The starting design is a nanobody set against a DUF2442 domain-containing protein from Cyclobacterium.

Target sequence: MSTLTDKKINRAKKVWFTEERLYVLLEDGREIGTPIEWFPKLRHASKEHLNNWRLIGGGIGIHWEGLDEDLSVNGLLK

Starting nanobody: QVQLQESGGGLVQAGGSLRLSCAASGSSSIIDEMGWYRQAPGKQREFVAISVGGRTDYAGSVKGRFTISRDNAKNTVYLQMNSLEPEDTAVYYCNVQWLVYFYWGQGTQVTVSA

Predicted starting complex, target first:
């Protein structure tokens, strides 16, 4: 029916990278992989900066310190 | 691009109330995810409340005292803050989700006097 998850507050548990992708593990067990090319600040960042992430609101969002990049977990699922 | 305008902050005595507002502009679509966060000096920005579609969630420290609401026609989110305590003193930020990003307001200061 709906392709949106707008009736659910999705939360990330952790984040990691390959050379080409950002991966997010959700609390419900799903993994999402997104091309890093969609996020120029992440694509051009050092490994140290990429690893310096923290969860916002218990996983509603993801913040990278020093990169000024804030991603929405629900936004990634849309 | 989305721009956020916060209002309603100020100085209030413990036990008092304030109502914060945040209007989102720059989008012709209804913004589905809107929320409130706060940051006290020397602390990380912490979650306060969120509204996603018809669901709401609150930080444990504010449940029963704060109420998030929204006016979808105006793309505006509100935070009604009752029974304020000095520990609620912080800069309050609204945020919205648009595409894959969070967008943040400039913040509004709330000070609860001892």
């Amino acid at each position: 029916m709906s392709t949106l998850t707008d009736k659910k507050i999705n939360r990330a548990k952790k984040v990691w990278f390959t050379e080409e992708r950002l991966y997010v593990l959700l609390e419900d067990g799903r993994e999402i992989g997104t091309p890093i090319e969609w996020f120029p600040k992440l694509r051009h960042a050092s490994k140290e900066h990429l690893n310096n992430w923290r969860l916002i609101g218990g996983g509603i969002g993801i913040h990278w310190e020093g990169l000024d990049e804030d991603l929405s977990v629900n936004g990634l699922l849309k | 691009q989305v721009q956020l305008q916060e209002s309603g902050g100020g100085l209030v005595q413990a036990g008092g109330s304030l109502r914060l507002s945040c209007a989102a502009s720059g989008s012709s679509s209804i913004i589905d995810e809107m929320g409130w966060y706060r940051q006290a000096p020397g602390k990380q920005r912490e979650f306060v409340a969120i509204s996603v579609g018809g669901r709401t969630d609150y930080a444990g420290s504010v449940k029963g005292r704060f109420t998030i609401s929204r006016d979808n026609a105006k793309n505006t989110v509100y935070l009604q803050m009752n029974s304020l305590e000095p520990e609620d003193t912080a800069v309050y930020y609204c945020n919205v989700q648009w595409l894959v990003y969070f967008y943040w307001g400039q913040g509004t200061q709330v000070t609860v006097s001892a």

Residues are numbered sequentially along each chain, not by an antibody scheme. The nanobody's CDR3 lies along a target strand, where its Val100 and Phe102 form backbone hydrogen bonds with the target's Ser72 and Asp70. CDR2 meets the target's loop from Lys7 to Arg11, CDR1 reaches its Asn74, and framework side chains cover its Ile56 and Ile60. All structures and changes in binding described here are computed, and none comes from an experiment.

## Variant 1: Tyr101

Changing the binder's tyrosine 101 to arginine leaves predicted binding about the same. This CDR3 residue gives up contact with the target's Phe39 and Leu71 and forms a salt bridge with Glu69, perhaps an even trade. Tyrosine stays.

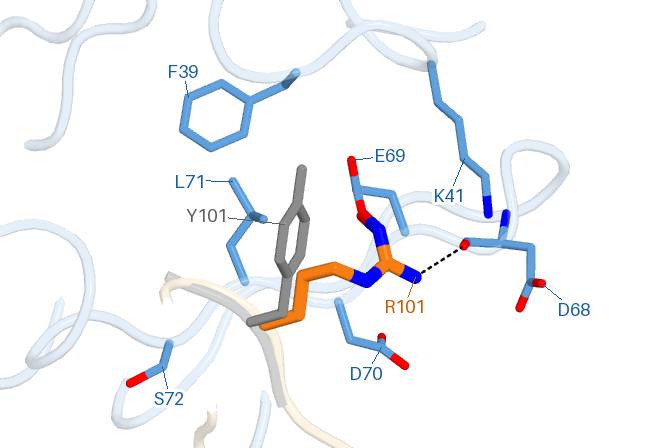
Tyrosine 101 to arginine near the target's Phe39, Glu69 and Leu71, with the old side chain gray, the new one orange and target residues blue. Each close-up shows one of several predicted models, with close polar atoms joined by dashes; a bond that most other predictions lack is treated as absent in the text.

## Variant 2: Ile50

Editing isoleucine 50 to alanine in CDR2 is predicted to diminish binding. Isoleucine rests against the target's Ile60, while the alanine variant cannot be placed reliably. A methyl group is probably too small to fill this hydrophobic spot, and isoleucine remains.

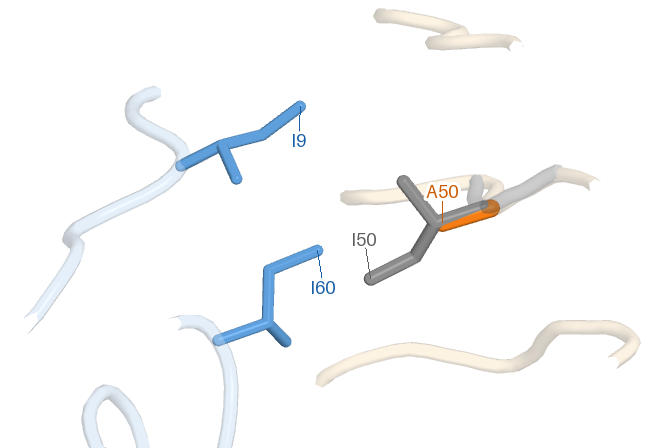
Isoleucine 50 to alanine, laid onto the earlier pose beside the target's Ile9 and Ile60.

## Variant 3: Thr56

With CDR2's threonine 56 changed to glutamate, predicted affinity holds steady. Threonine only grazes the target's Ile9, and glutamate finds no lasting partner, so the position seems peripheral. The edit is set aside.

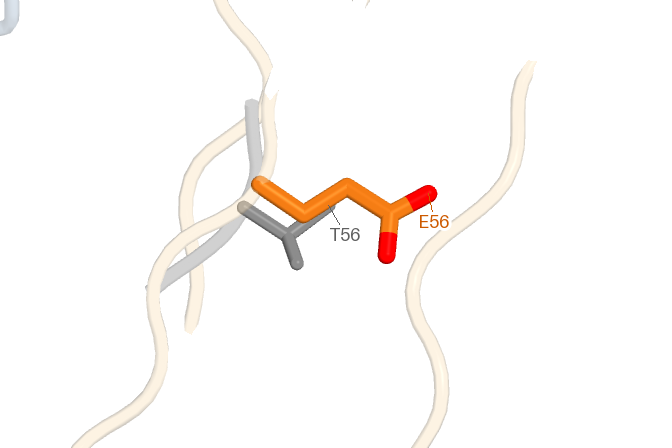
Threonine 56 to glutamate, with no target residue close enough to draw.

## Variant 4: Arg55

The edit of arginine 55 to valine in CDR2 is expected to enhance affinity. Arginine touches the target's Lys7 and hydrogen-bonds to its backbone. Valine loses that bond but nestles against both Lys7 and Ile9. A compact nonpolar group may suit this lysine-bearing loop better than another positive charge. This becomes the running best.

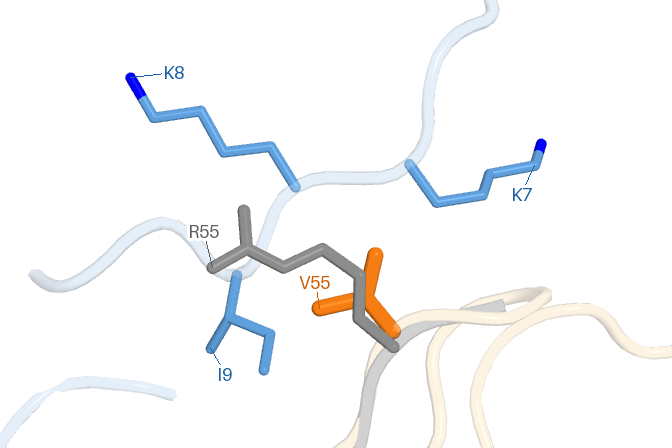
Arginine 55 to valine beside the target's Lys7, Lys8 and Ile9.

## Variant 5: Val52

Predicted affinity falls sharply when valine 52 changes to glutamate. The CDR2 valine leans on the target's Ile9, and with glutamate no dependable pose emerges. Pressing a charge against a hydrophobic side chain is likely costly, so valine is retained.

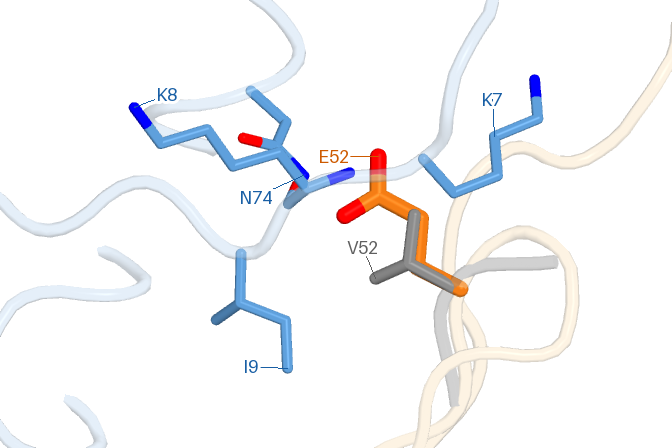
Valine 52 to glutamate, laid onto the earlier pose near the target's Lys7, Lys8, Ile9 and Asn74.

## Variant 6: Glu33

Shortening glutamate 33 to aspartate in CDR1 makes no real difference to predicted binding. Both hydrogen-bond to the target's Asn74, and aspartate adds a salt bridge with Lys78. Surface ion pairs compete with water, which may explain the lack of gain. Glutamate stays.

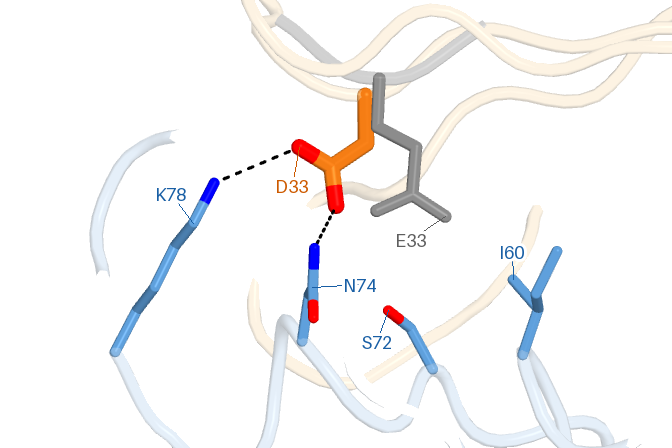
Glutamate 33 to aspartate near the target's Ser72, Asn74 and Lys78.

## Variant 7: Asp57 and Val100

Together, aspartate 57 to asparagine and valine 100 to isoleucine rank far worse. In the running best, CDR2's Asp57 forms a salt bridge with the target's Arg11, while CDR3's Val100 contacts Phe39 and Leu76. The variant has no trustworthy pose. Losing the charge is a plausible cause, but the effects of the edits cannot be separated, and neither is kept.

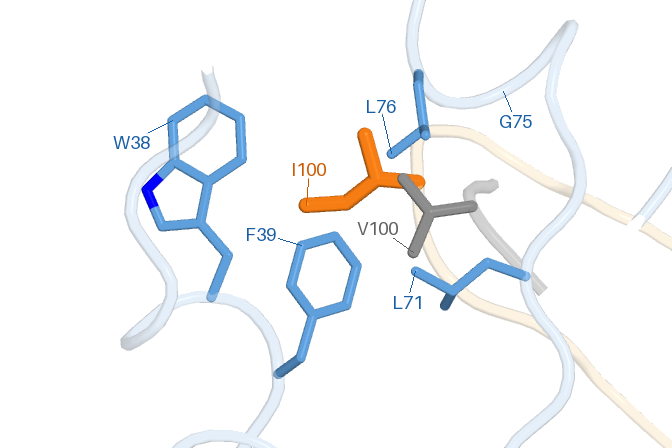
Valine 100 to isoleucine among the target's Trp38, Phe39, Leu71 and Leu76.

## Variant 8: Asp57

Lengthening aspartate 57 to glutamate is predicted to boost binding. The salt bridge with the target's Arg11 survives, and the longer side chain also lies against Ile9. Nearby, the binder's Val55 shifts from Ile9 to Lys8. The extra methylene seems to add packing without sacrificing charge, and the edit joins the running best.

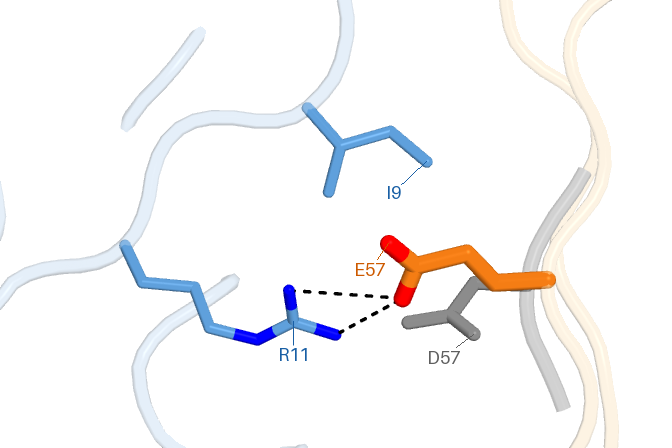
Aspartate 57 to glutamate beside the target's Ile9 and Arg11.

## Variant 9: Gln97

Predicted binding is weaker after changing glutamine 97 to aspartate in CDR3. Glutamine touches the target's Ser72 and Gly75 and hydrogen-bonds to Lys78. Aspartate makes a salt bridge with Lys78 and hydrogen bonds to Ser72 and the Gly75 backbone. These favorable-looking contacts do not explain the decline, though stripping water from a carboxylate may cost more than they return. Glutamine remains.

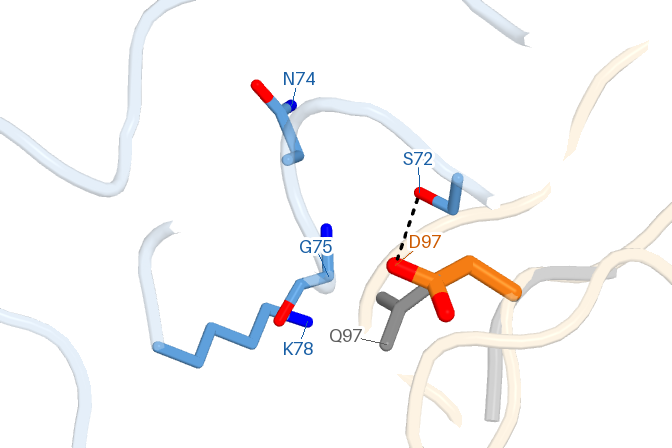
Glutamine 97 to aspartate near the target's Ser72, Gly75 and Lys78.

## Variant 10: Val100

Predicted affinity rises on changing valine 100 to phenylalanine. The CDR3 residue keeps its backbone bond with the target's Ser72 and its contacts with Phe39 and Leu76, and now reaches Trp38 too. The ring probably covers this aromatic patch more fully than valine can. The edit is carried forward.

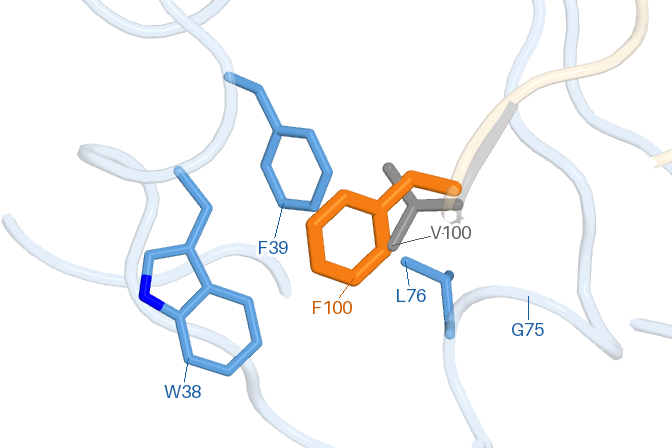
Valine 100 to phenylalanine beside the target's Trp38, Phe39 and Leu76.

## Variant 11: Glu57

Changing glutamate 57 to serine is expected to reduce affinity greatly. The salt bridge with the target's Arg11 and the contact with Ile9 disappear, leaving serine just brushing Leu4 and Arg11. The binder's Val52 and Val55 also lose Lys8. The acid appears to anchor CDR2, consistent with the earlier variant containing asparagine here. Glutamate stays.

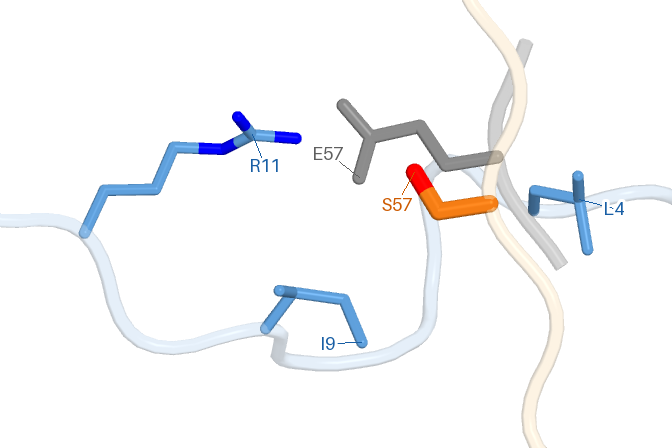
Glutamate 57 to serine near the target's Leu4, Ile9 and Arg11.

## Variant 12: Tyr101

The edit of tyrosine 101 to histidine ranks about level with the running best. Tyrosine now sits against the target's Glu69 and Leu71, whereas histidine keeps Leu71 and hydrogen-bonds to Glu69. As with arginine, a polar link to that glutamate brings no evident advantage, and the edit is dropped.

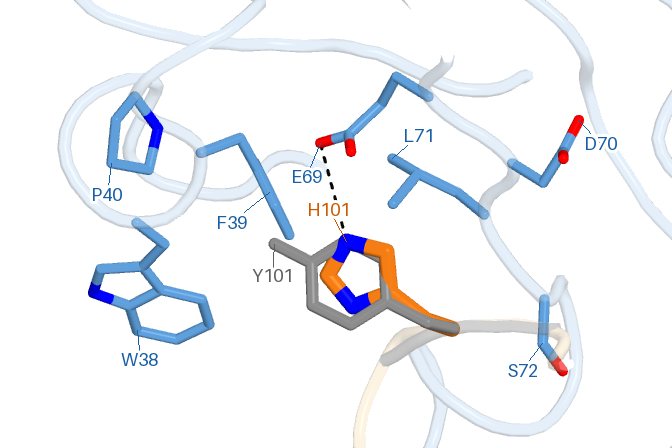
Tyrosine 101 to histidine near the target's Phe39, Glu69 and Leu71.

## Variant 13: Gln97

Changing glutamine 97 to arginine leaves predicted affinity essentially unmoved. Arginine stretches along the target's Ser72, Asn74 and Lys78, losing the hydrogen bond to Lys78 and bringing like charges close. Added contact may offset the repulsion. Glutamine is retained.

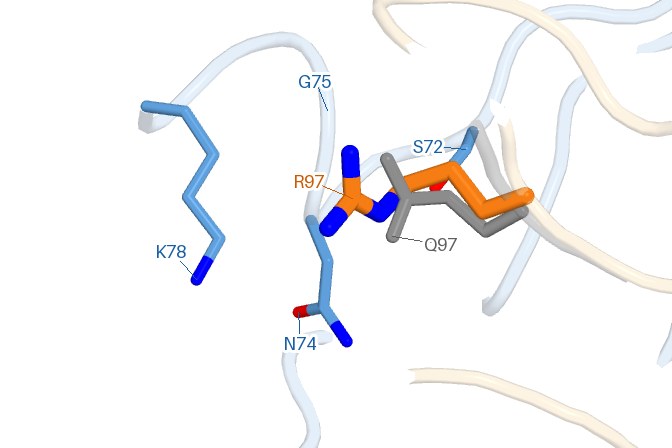
Glutamine 97 to arginine near the target's Ser72, Asn74 and Lys78.

## Variant 14: Gln97

With glutamine 97 changed to methionine, predicted binding is much weaker. Methionine still touches the target's Ser72 and Gly75 and meets Lys78, but without the hydrogen bond. Arginine lost that bond harmlessly, so its absence cannot be the whole explanation. A nonpolar side chain may simply fit these polar surroundings poorly. The running best stands.

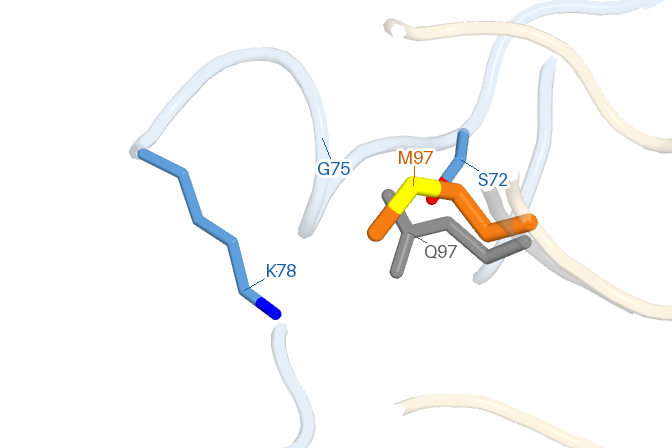
Glutamine 97 to methionine beside the target's Ser72, Gly75 and Lys78.

## Variant 15: Gln97

Editing glutamine 97 to threonine is predicted to have little effect on binding. Threonine no longer reaches the target's Gly75 or Lys78, but it hydrogen-bonds to Ser72. A smaller neutral polar residue appears to serve equally well, and glutamine stays.

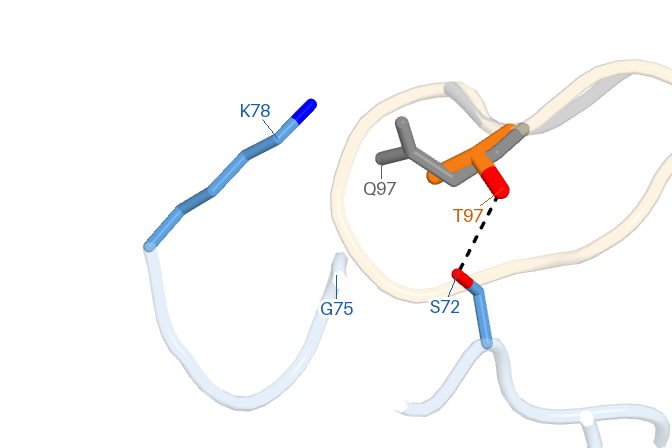
Glutamine 97 to threonine near the target's Ser72, Gly75 and Lys78.

## Variant 16: Leu99 and Phe102

The paired CDR3 edits leucine 99 to glycine and phenylalanine 102 to isoleucine are expected to enhance affinity. Position 99 only skims the target's Gly75 before and after. Isoleucine gives up the ring's contacts with the target's Ile56, Ile60 and Gly61, gains Leu71, and keeps both Ser72 and the backbone bond with Asp70. Glycine may ease the loop's turn, and isoleucine suits strand geometry, but neither edit can be credited alone. Both are kept.

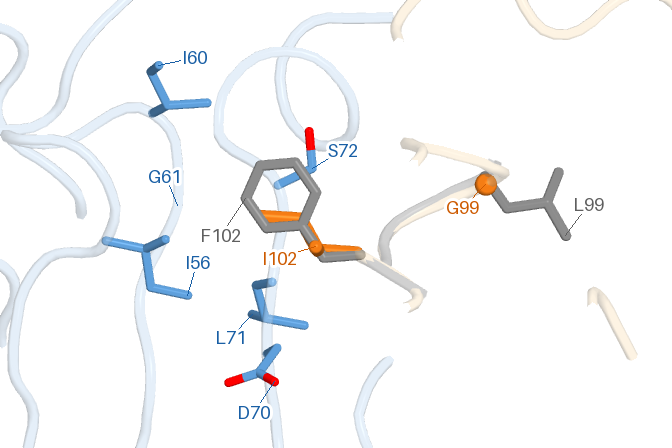
Leucine 99 to glycine and phenylalanine 102 to isoleucine, with the target's Ile60, Asp70, Leu71 and Ser72.

## What the target wants

The best design overall carries Val55, Glu57, Gly99, Phe100 and Ile102 in place of the original residues. It ranks far better than the start, and its interface is modelled with confidence.

Final nanobody: QVQLQESGGGLVQAGGSLRLSCAASGSSSIIDEMGWYRQAPGKQREFVAISVGGVTEYAGSVKGRFTISRDNAKNTVYLQMNSLEPEDTAVYYCNVQWGFYIYWGQGTQVTVSA

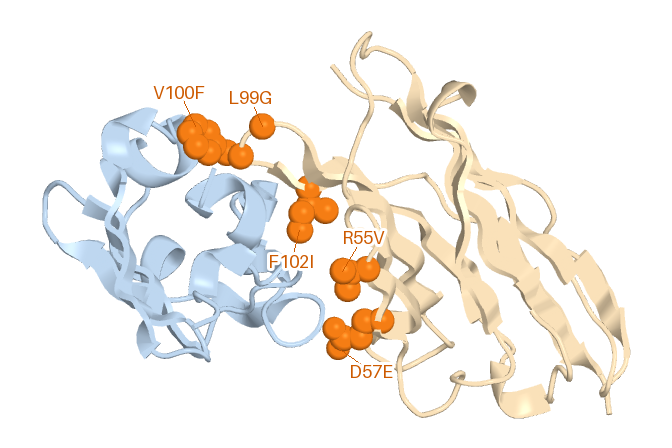
The whole final complex, with the target pale blue, the binder pale orange and side chains that differ from the start as orange spheres.

In CDR2, the predictions favor nonpolar side chains at binder positions 50, 52 and 55, against the target's Lys8, Ile9 and Ile60. Position 57 does best with an acid long enough to touch the target's Ile9 while pairing with Arg11.

In CDR3, they favor backbone pairing with the target's Asp70 and Ser72, an aromatic ring at binder position 100 against the target's Trp38 and Phe39, and glycine 99 together with isoleucine 102. Position 97 accepts glutamine, threonine or arginine, while positions 33, 56 and 101 tolerate the substitutions tried.

The predictions argue against shrinking the binder's Ile50, putting an acid at 52, removing the charge at 57, or using aspartate or methionine at 97. New salt bridges to the target's Glu69 or Lys78 bring no predicted gain, whereas closer nonpolar contact around the existing bridge to Arg11 does.